# Designing a minibinder against a pentapeptide repeat-containing protein

The target is a pentapeptide repeat-containing protein from the Bacteroidota/Chlorobiota group, and the sequence shown may be one domain of it. The binder is a 75-residue helical minibinder. The structures and rankings here all come from computation, and no experiment has tested them.

Target sequence: MKLNKTKFTKCEMVEVDFGRADLTGSSFNDCDLRNAVFDNTNLSKCDFRKANNYIIDPENNKISKAKFSLLGIPGLLTKHDIVIG

Starting design: SLPPEERESLAGVVELVDRILARRSAEARRQAATILRSRIENGGAEISRRIIRSSPLPESRRRAVLSLFEAVVRA

Modelled complex:
């Protein structure tokens, strides 16, 4: 599934399966990504700075040059069960 | 004129919507509608219809995506 440079705006993407998609350069502004699945997904150069509720494992996805908000960074560390605060 | 990469992006969105609709629930249909609405804001409705109609999906699934698209346009 090729979704390169796709601009998603105000999308409700709860539990959506993006596994193995190519999302290179895409954006997710005001999108709800709760329980969305990113497995073996190309997220290079994606803009997640205005996306909500994502969990993305950096070891299982390509994230080079992807953009994240500071508040969204814990969603990249979920598998490590860390305490933030 | 629509750039080739945007045509590929629209084709990819049709495939994504088809994958979502395979869950066969009201929630999945609503989610697919928000994605189609997002694409309408970035492109023309006639171009989107053309891409849906030319999708390599089975006819019944093409019709399901087009039907949802038309419902989104009407709203």
């Amino acid at each position: 599934m090729k979704l390169n440079k796709t601009k998603f705006t105000k999308c409700e993407m709860v539990e959506v399966d993006f596994g193995r998609a190519d999302l290179t350069g895409s954006s997710f502004n005001d999108c709800d990504l709760r329980n969305a699945v990113f497995d073996n997904t190309n997220l290079s150069k994606c803009d997640f700075r205005k996306a909500n509720n994502y969990i993305i494992d950096p070891e299982n996805n390509k994230i080079s040059k992807a953009k994240f908000s500071l508040l969204g960074i814990p969603g990249l560390l979920t598998k490590h069960d860390i305490v933030i605060g | 004129s629509l750039p080739p990469e945007e045509r590929e992006s629209l084709a990819g969105v049709v495939e994504l919507v088809d994958r979502i609709l395979a869950r066969r629930s009201a929630e999945a249909r609503r989610q697919a509608a928000t994605i189609l609405r997002s694409r309408i804001e970035n492109g023309g409705a006639e171009i989107s219809r053309r891409i849906i109609r030319s999708s390599p999906l089975p006819e019944s699934r093409r019709r399901a995506v087009l039907s949802l698209f038309e419902a989104v346009v009407r709203a």

## How the starting design sits

Helices 1 and 2 of the binder lay across the N-terminal part of the target, meeting one strand (T6 to T9) and the loops around it.

On helix 1, binder L16 sat against target M1, F8 and F18, with I20 on V16 and E15 on M1. Binder R19 packed on M1 and D17 and hydrogen-bonded to the D17 backbone, while S9 hydrogen-bonded to T6.

On helix 2, binder I35 packed on target F8, C11 and M13. Around it lay polar contacts: Q31 and T34 reached the backbones of V14 and E12, S38 those of K7 and T9, and R30 formed a salt bridge with E12.

Each trial changed the running best, which at first was this design.

## Trial 1: N42D

The first substitution was N42D, near the end of helix 2. The old asparagine only grazed target K7. Aspartate is similar in size but carries a negative charge, and K7 is positive.

Predicted affinity was about unchanged, so the running best stayed as it was. D42 also just grazed K7 and formed no salt bridge, which may be why the new charge counted for little.

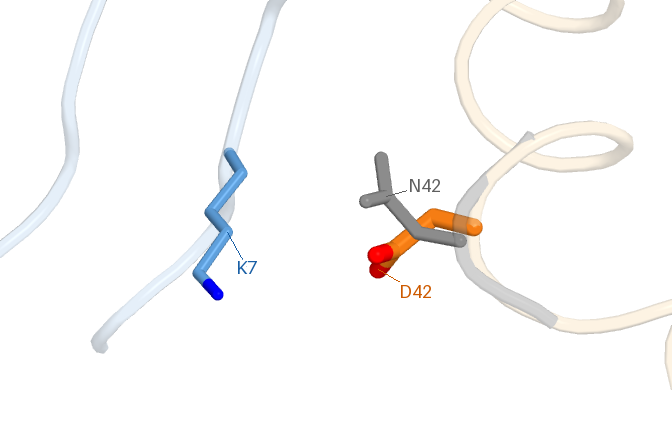
Close-up of N42D with target K7; the old side chain is gray, the new one orange and the target blue. In every panel, a dashed line is a polar contact in that particular model; a bond that most other predictions lack is treated as absent in the text.

## Trial 2: R19K

On helix 1, R19 packed on target M1 and D17 and hydrogen-bonded to the D17 backbone. The substitution R19K kept the positive charge on a different side chain.

The variant ranked level with the running best and was not carried forward. K19 kept the backbone hydrogen bond and the packing on D17, and added a salt bridge to it, but lost M1. Since either residue puts a positive charge beside acidic D17, the two were probably close to interchangeable.

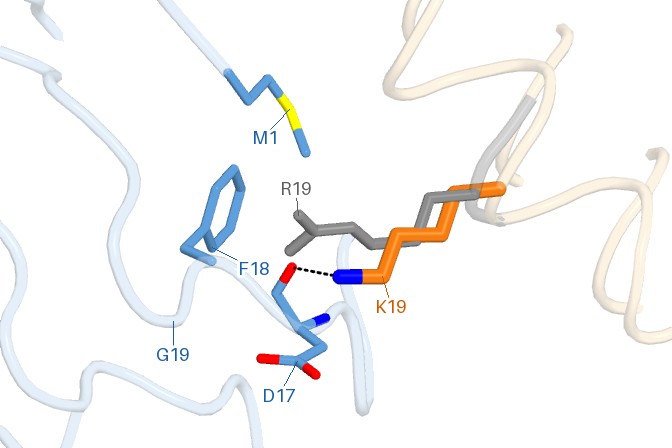
Close-up of R19K with target M1, D17, F18 and G19.

## Trial 3: Q31S

Binder Q31, on helix 2, packed on target E12 and V14 and hydrogen-bonded to the V14 backbone. The substitution Q31S put a much shorter polar side chain there.

This variant was predicted to bind better, and it became the running best. S31 gave up the packing and hydrogen-bonded to the E12 backbone instead. Elsewhere, binder E5 packed on K5, L16 reached L3, and R19 gained a salt bridge with D17. A smaller side chain may let the helix settle better here, though the contacts can't prove it.

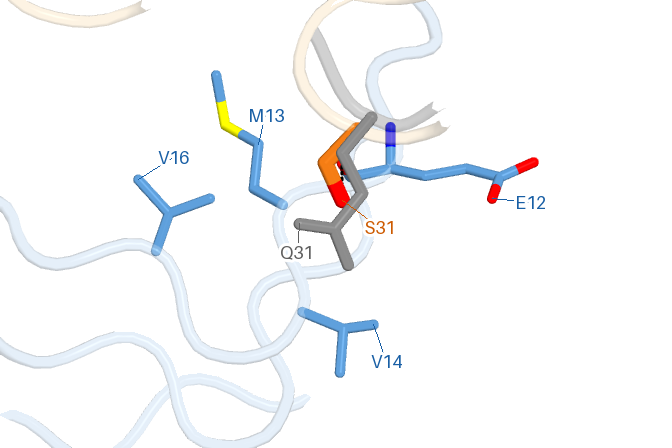
Close-up of Q31S with target E12, M13, V14 and V16.

## Trial 4: L16A

L16 sat mid-helix 1, surrounded by target M1, L3, F8 and F18. The substitution L16A cut this large hydrophobic side chain down to a single methyl group.

The variant was predicted to bind far worse, and the running best stood. The model could not place A16 with any confidence against the target. The likely reason is size: alanine is too small to fill the space leucine occupied among those hydrophobic residues.

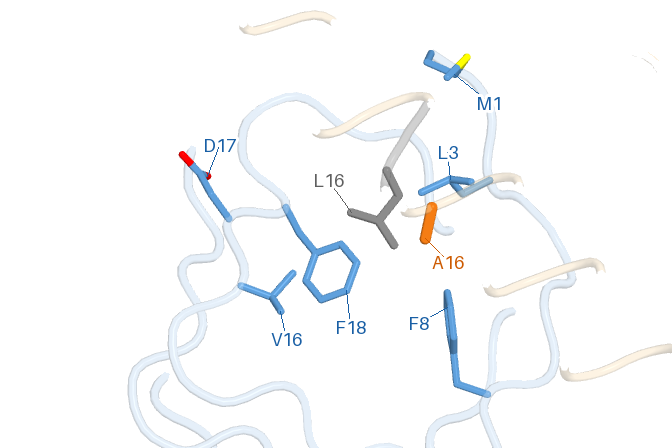
Close-up of L16A with target M1, L3, F8, V16, D17 and F18.

## Trial 5: E27A

Binder E27, on helix 2, packed on target V14 but also lay close to target E15, which has the same negative charge. The substitution E27A removed both the charge and most of the side chain.

Predicted affinity barely moved, and the running best was kept. A27 made no lasting contact with the target, and binder T34 lost its packing on E12. Losing the V14 contact may have been offset by losing the repulsion.

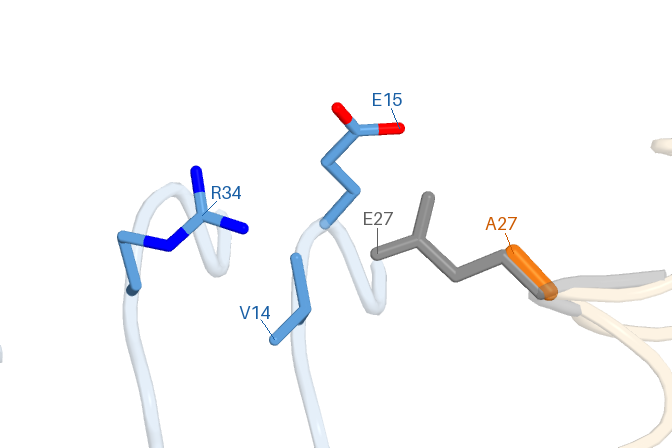
Close-up of E27A with target V14, E15 and R34.

## Trial 6: S31Y

This trial returned to position 31, where the serine hydrogen-bonded to the backbone of target E12. The substitution S31Y introduced a large aromatic side chain.

It was predicted to bind more weakly, so serine stayed. Y31 packed on E12 and V14, but the hydrogen bond was gone. Binder L16 also lost L3, R19 its salt bridge with D17, and R23 a hydrogen bond to the E15 backbone. Tyrosine's bulk probably suits this spot poorly, in keeping with serine ranking above the longer glutamine.

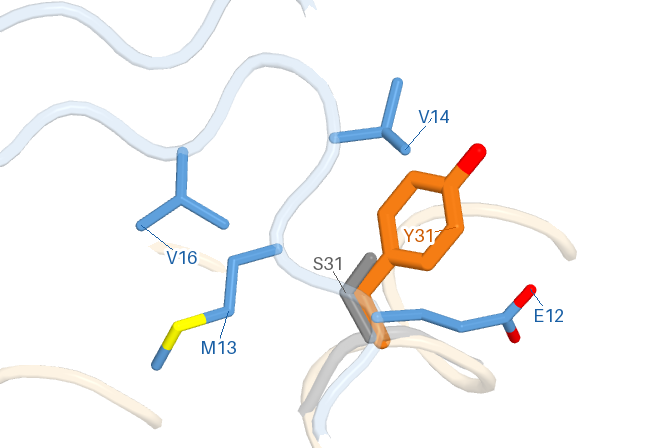
Close-up of S31Y with target E12, M13, V14 and V16.

## Trial 7: R39M

R39, on helix 2, just brushed target T6. The substitution R39M exchanged a positively charged side chain for an uncharged, hydrophobic one.

The change was predicted to boost binding, and the running best now carried Q31S/R39M. M39 itself had no steady contact with the target. The gains lay elsewhere: side-chain hydrogen bonds from binder S9, R37 and N42 to the backbones of N4, T9 and K7. Against them, L16 lost L3 and I35 lost F8. Removing a positive charge near target K7 may have helped, but the contacts at position 39 don't explain the result.

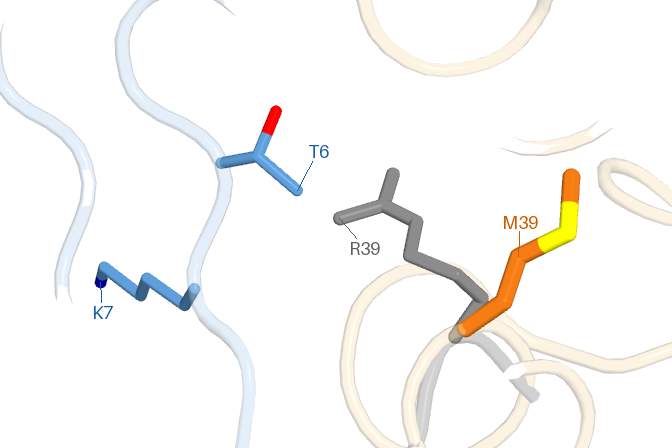
Close-up of R39M with target T6 and K7.

## Trial 8: E27R

Position 27 came up again, still a glutamate packed on target V14 and close to E15. The substitution E27R reversed its charge.

The variant ranked about the same, and the running best did not change. R27 kept the V14 packing but now sat near target R34, another positive charge. Binder R30 gained a salt bridge with E12, while T34 lost its packing there. One unfavorable pairing seems to have replaced another.

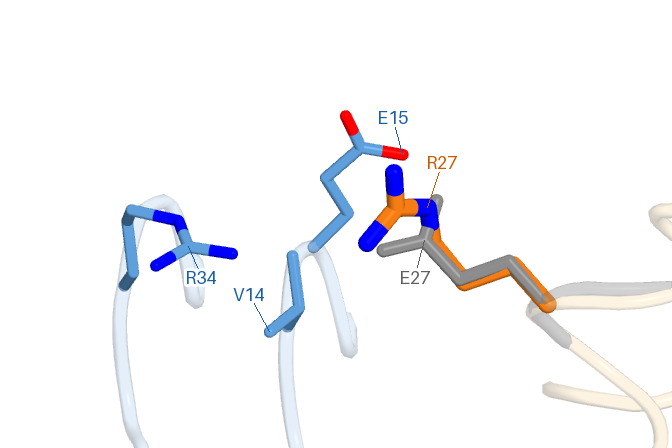
Close-up of E27R with target V14, E15 and R34.

## Trial 9: T34S

Binder T34 packed on target C11 and E12 and hydrogen-bonded to the E12 backbone. The substitution T34S kept the hydroxyl and removed a methyl group.

No real difference in predicted affinity followed, so threonine remained. S34 kept the hydrogen bond and the C11 packing but lost the packing on E12. Binder R30 gained a salt bridge with E12, and R19 lost a hydrogen bond to the G19 backbone. The shared hydroxyl probably accounts for the similar ranking.

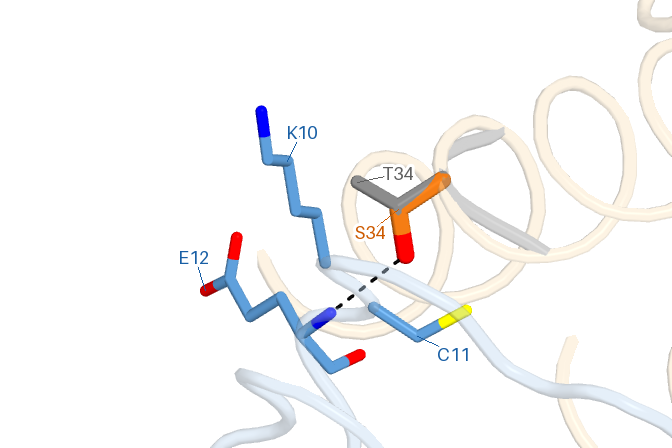
Close-up of T34S with target K10, C11 and E12.

## Trial 10: A64E

A64, on helix 4, had no steady contact with the target. The substitution A64E placed a larger, negatively charged side chain there.

Predicted affinity held level, and the running best stayed. E64 found no steady contact either, though binder V13 now packed on L3. Distance from the target is the simplest explanation.

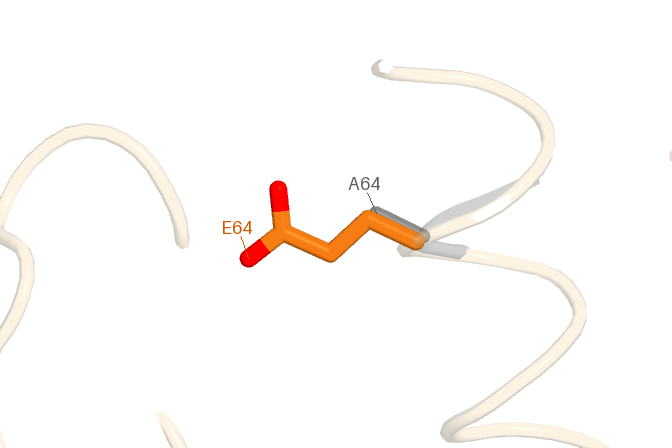
Close-up of A64E, with no target residue near enough to be drawn.

## Trial 11: P3S

P3 lay in the loop before helix 1, without a steady target contact. The substitution P3S replaced a rigid residue with a small polar one.

The result was again a near tie, and proline was retained. S3 made no steady contact, so the interface had little reason to respond.

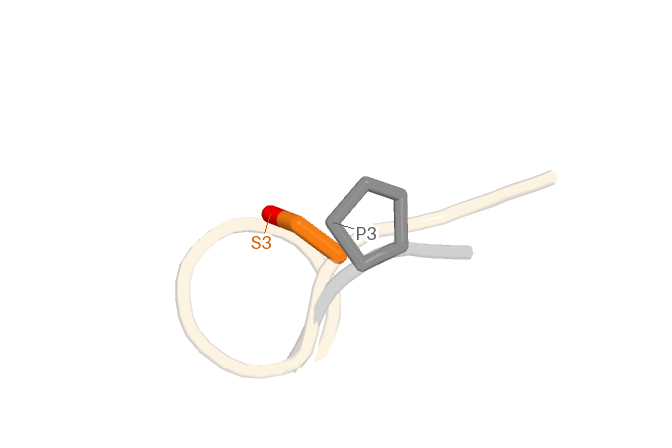
Close-up of P3S, with no target residue near enough to be drawn.

## Trial 12: I35L

In the running best, binder I35 packed on target C11 and M13. The substitution I35L kept the hydrophobic character and the number of atoms, changing only where the side chain branches.

Even so, it was predicted to diminish binding, and isoleucine stayed. L35 packed on F8 as well as C11 and M13, while binder L16 swapped F8 for V16. Counting contacts at position 35 would not have foretold this; isoleucine's shape may simply fit better.

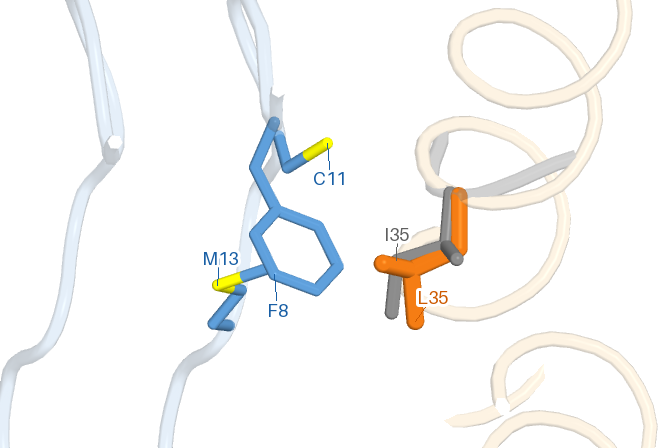
Close-up of I35L with target F8, C11 and M13.

## Trial 13: S54A

S54, on helix 3, had no steady contact with the target. The substitution S54A removed its hydroxyl.

The variant ranked alongside the running best, which was left alone. A54 was equally out of touch with the target, which fits the flat result.

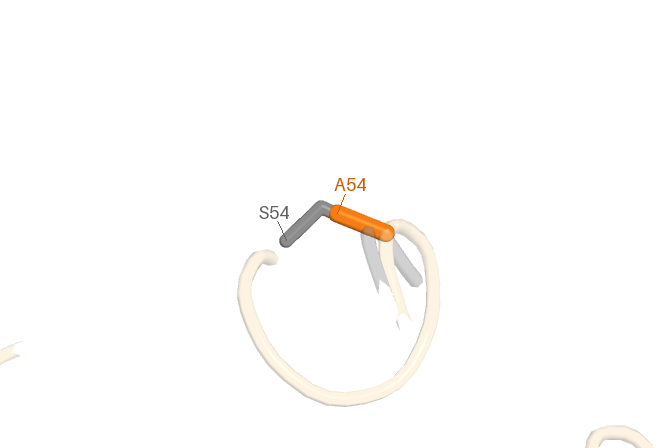
Close-up of S54A, with no target residue near enough to be drawn.

## Trial 14: E15L

Binder E15, on helix 1, packed on target M1. The substitution E15L replaced its charge with a hydrophobic side chain.

Predicted affinity stayed about where it was, and glutamate was kept. L15 still packed on M1, but binder R19 no longer did. That exchange may have cancelled any benefit.

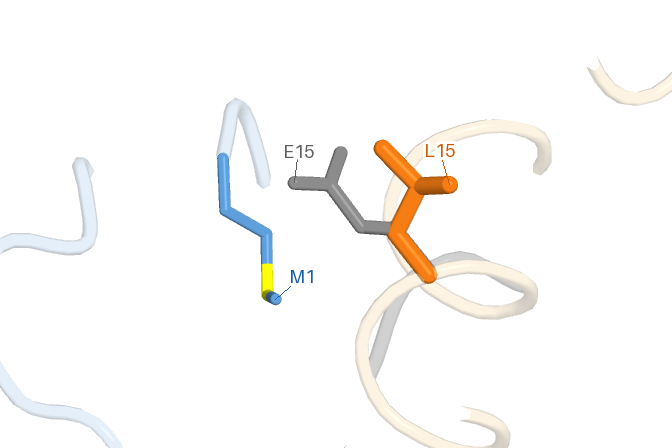
Close-up of E15L with target M1.

## Trial 15: E15V

The same glutamate, with the same M1 contact, was next changed by the substitution E15V, to a shorter hydrophobic residue.

This too was predicted to bind about equally well, leaving the running best in place. V15 packed on M1 and R19 again lost its contact there. Charge and length appear to matter little at this position.

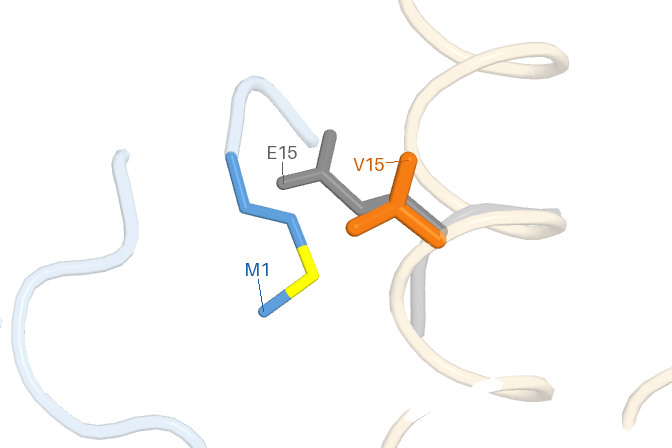
Close-up of E15V with target M1.

## Trial 16: E8Q

Binder E8, on helix 1, formed a salt bridge with target K2. The substitution E8Q kept a similar shape but removed the charge.

The ranking hardly shifted, and E8 stayed. Q8 merely skimmed K2. The lost salt bridge was probably worth little in the model.

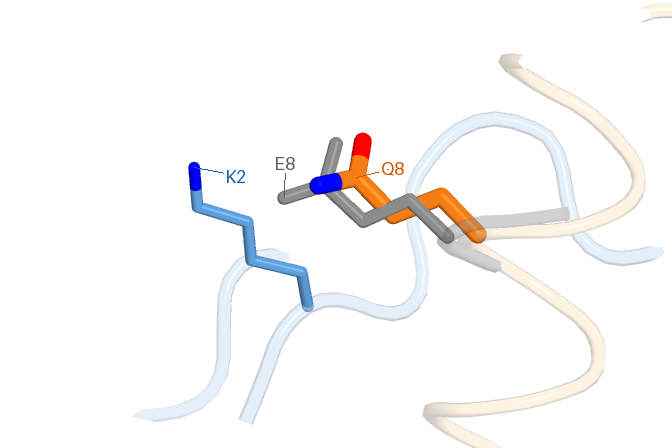
Close-up of E8Q with target K2.

## The overall best design

The best design was the starting sequence with Q31S/R39M, and it ranked far higher than the start. Its interface was confidently predicted.

Final design: SLPPEERESLAGVVELVDRILARRSAEARRSAATILRSMIENGGAEISRRIIRSSPLPESRRRAVLSLFEAVVRA

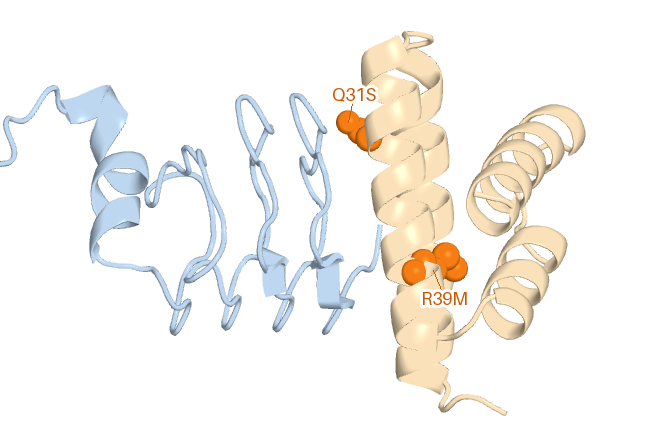
The whole final complex, with the target pale blue, the binder pale orange and the side chains that differ from the start shown as orange spheres.

## What this target wants from a binder

The predictions favor a hydrophobic core on helices 1 and 2. Position 16 needs a large hydrophobic side chain facing target M1, F8 and F18; alanine there was the costliest change. Position 35 favors isoleucine against C11 and M13, and even leucine was predicted to be worse.

Around that core, short polar side chains suit the target's exposed backbone. At position 31, serine was preferred to glutamine and tyrosine, so bulk is best avoided. At position 34, threonine and serine did equally well, both hydrogen-bonding to E12. Position 19 accepts arginine or lysine beside acidic D17.

Other positions are forgiving. Changes at 8, 15, 27 and 42 left predicted affinity about level, as did those at 3, 54 and 64, away from the interface. At position 39, methionine was favored over arginine for reasons the contacts leave open.

The broader lesson is that a new contact is not automatically a gain: Y31 and L35 both added packing and were still predicted to bind more weakly.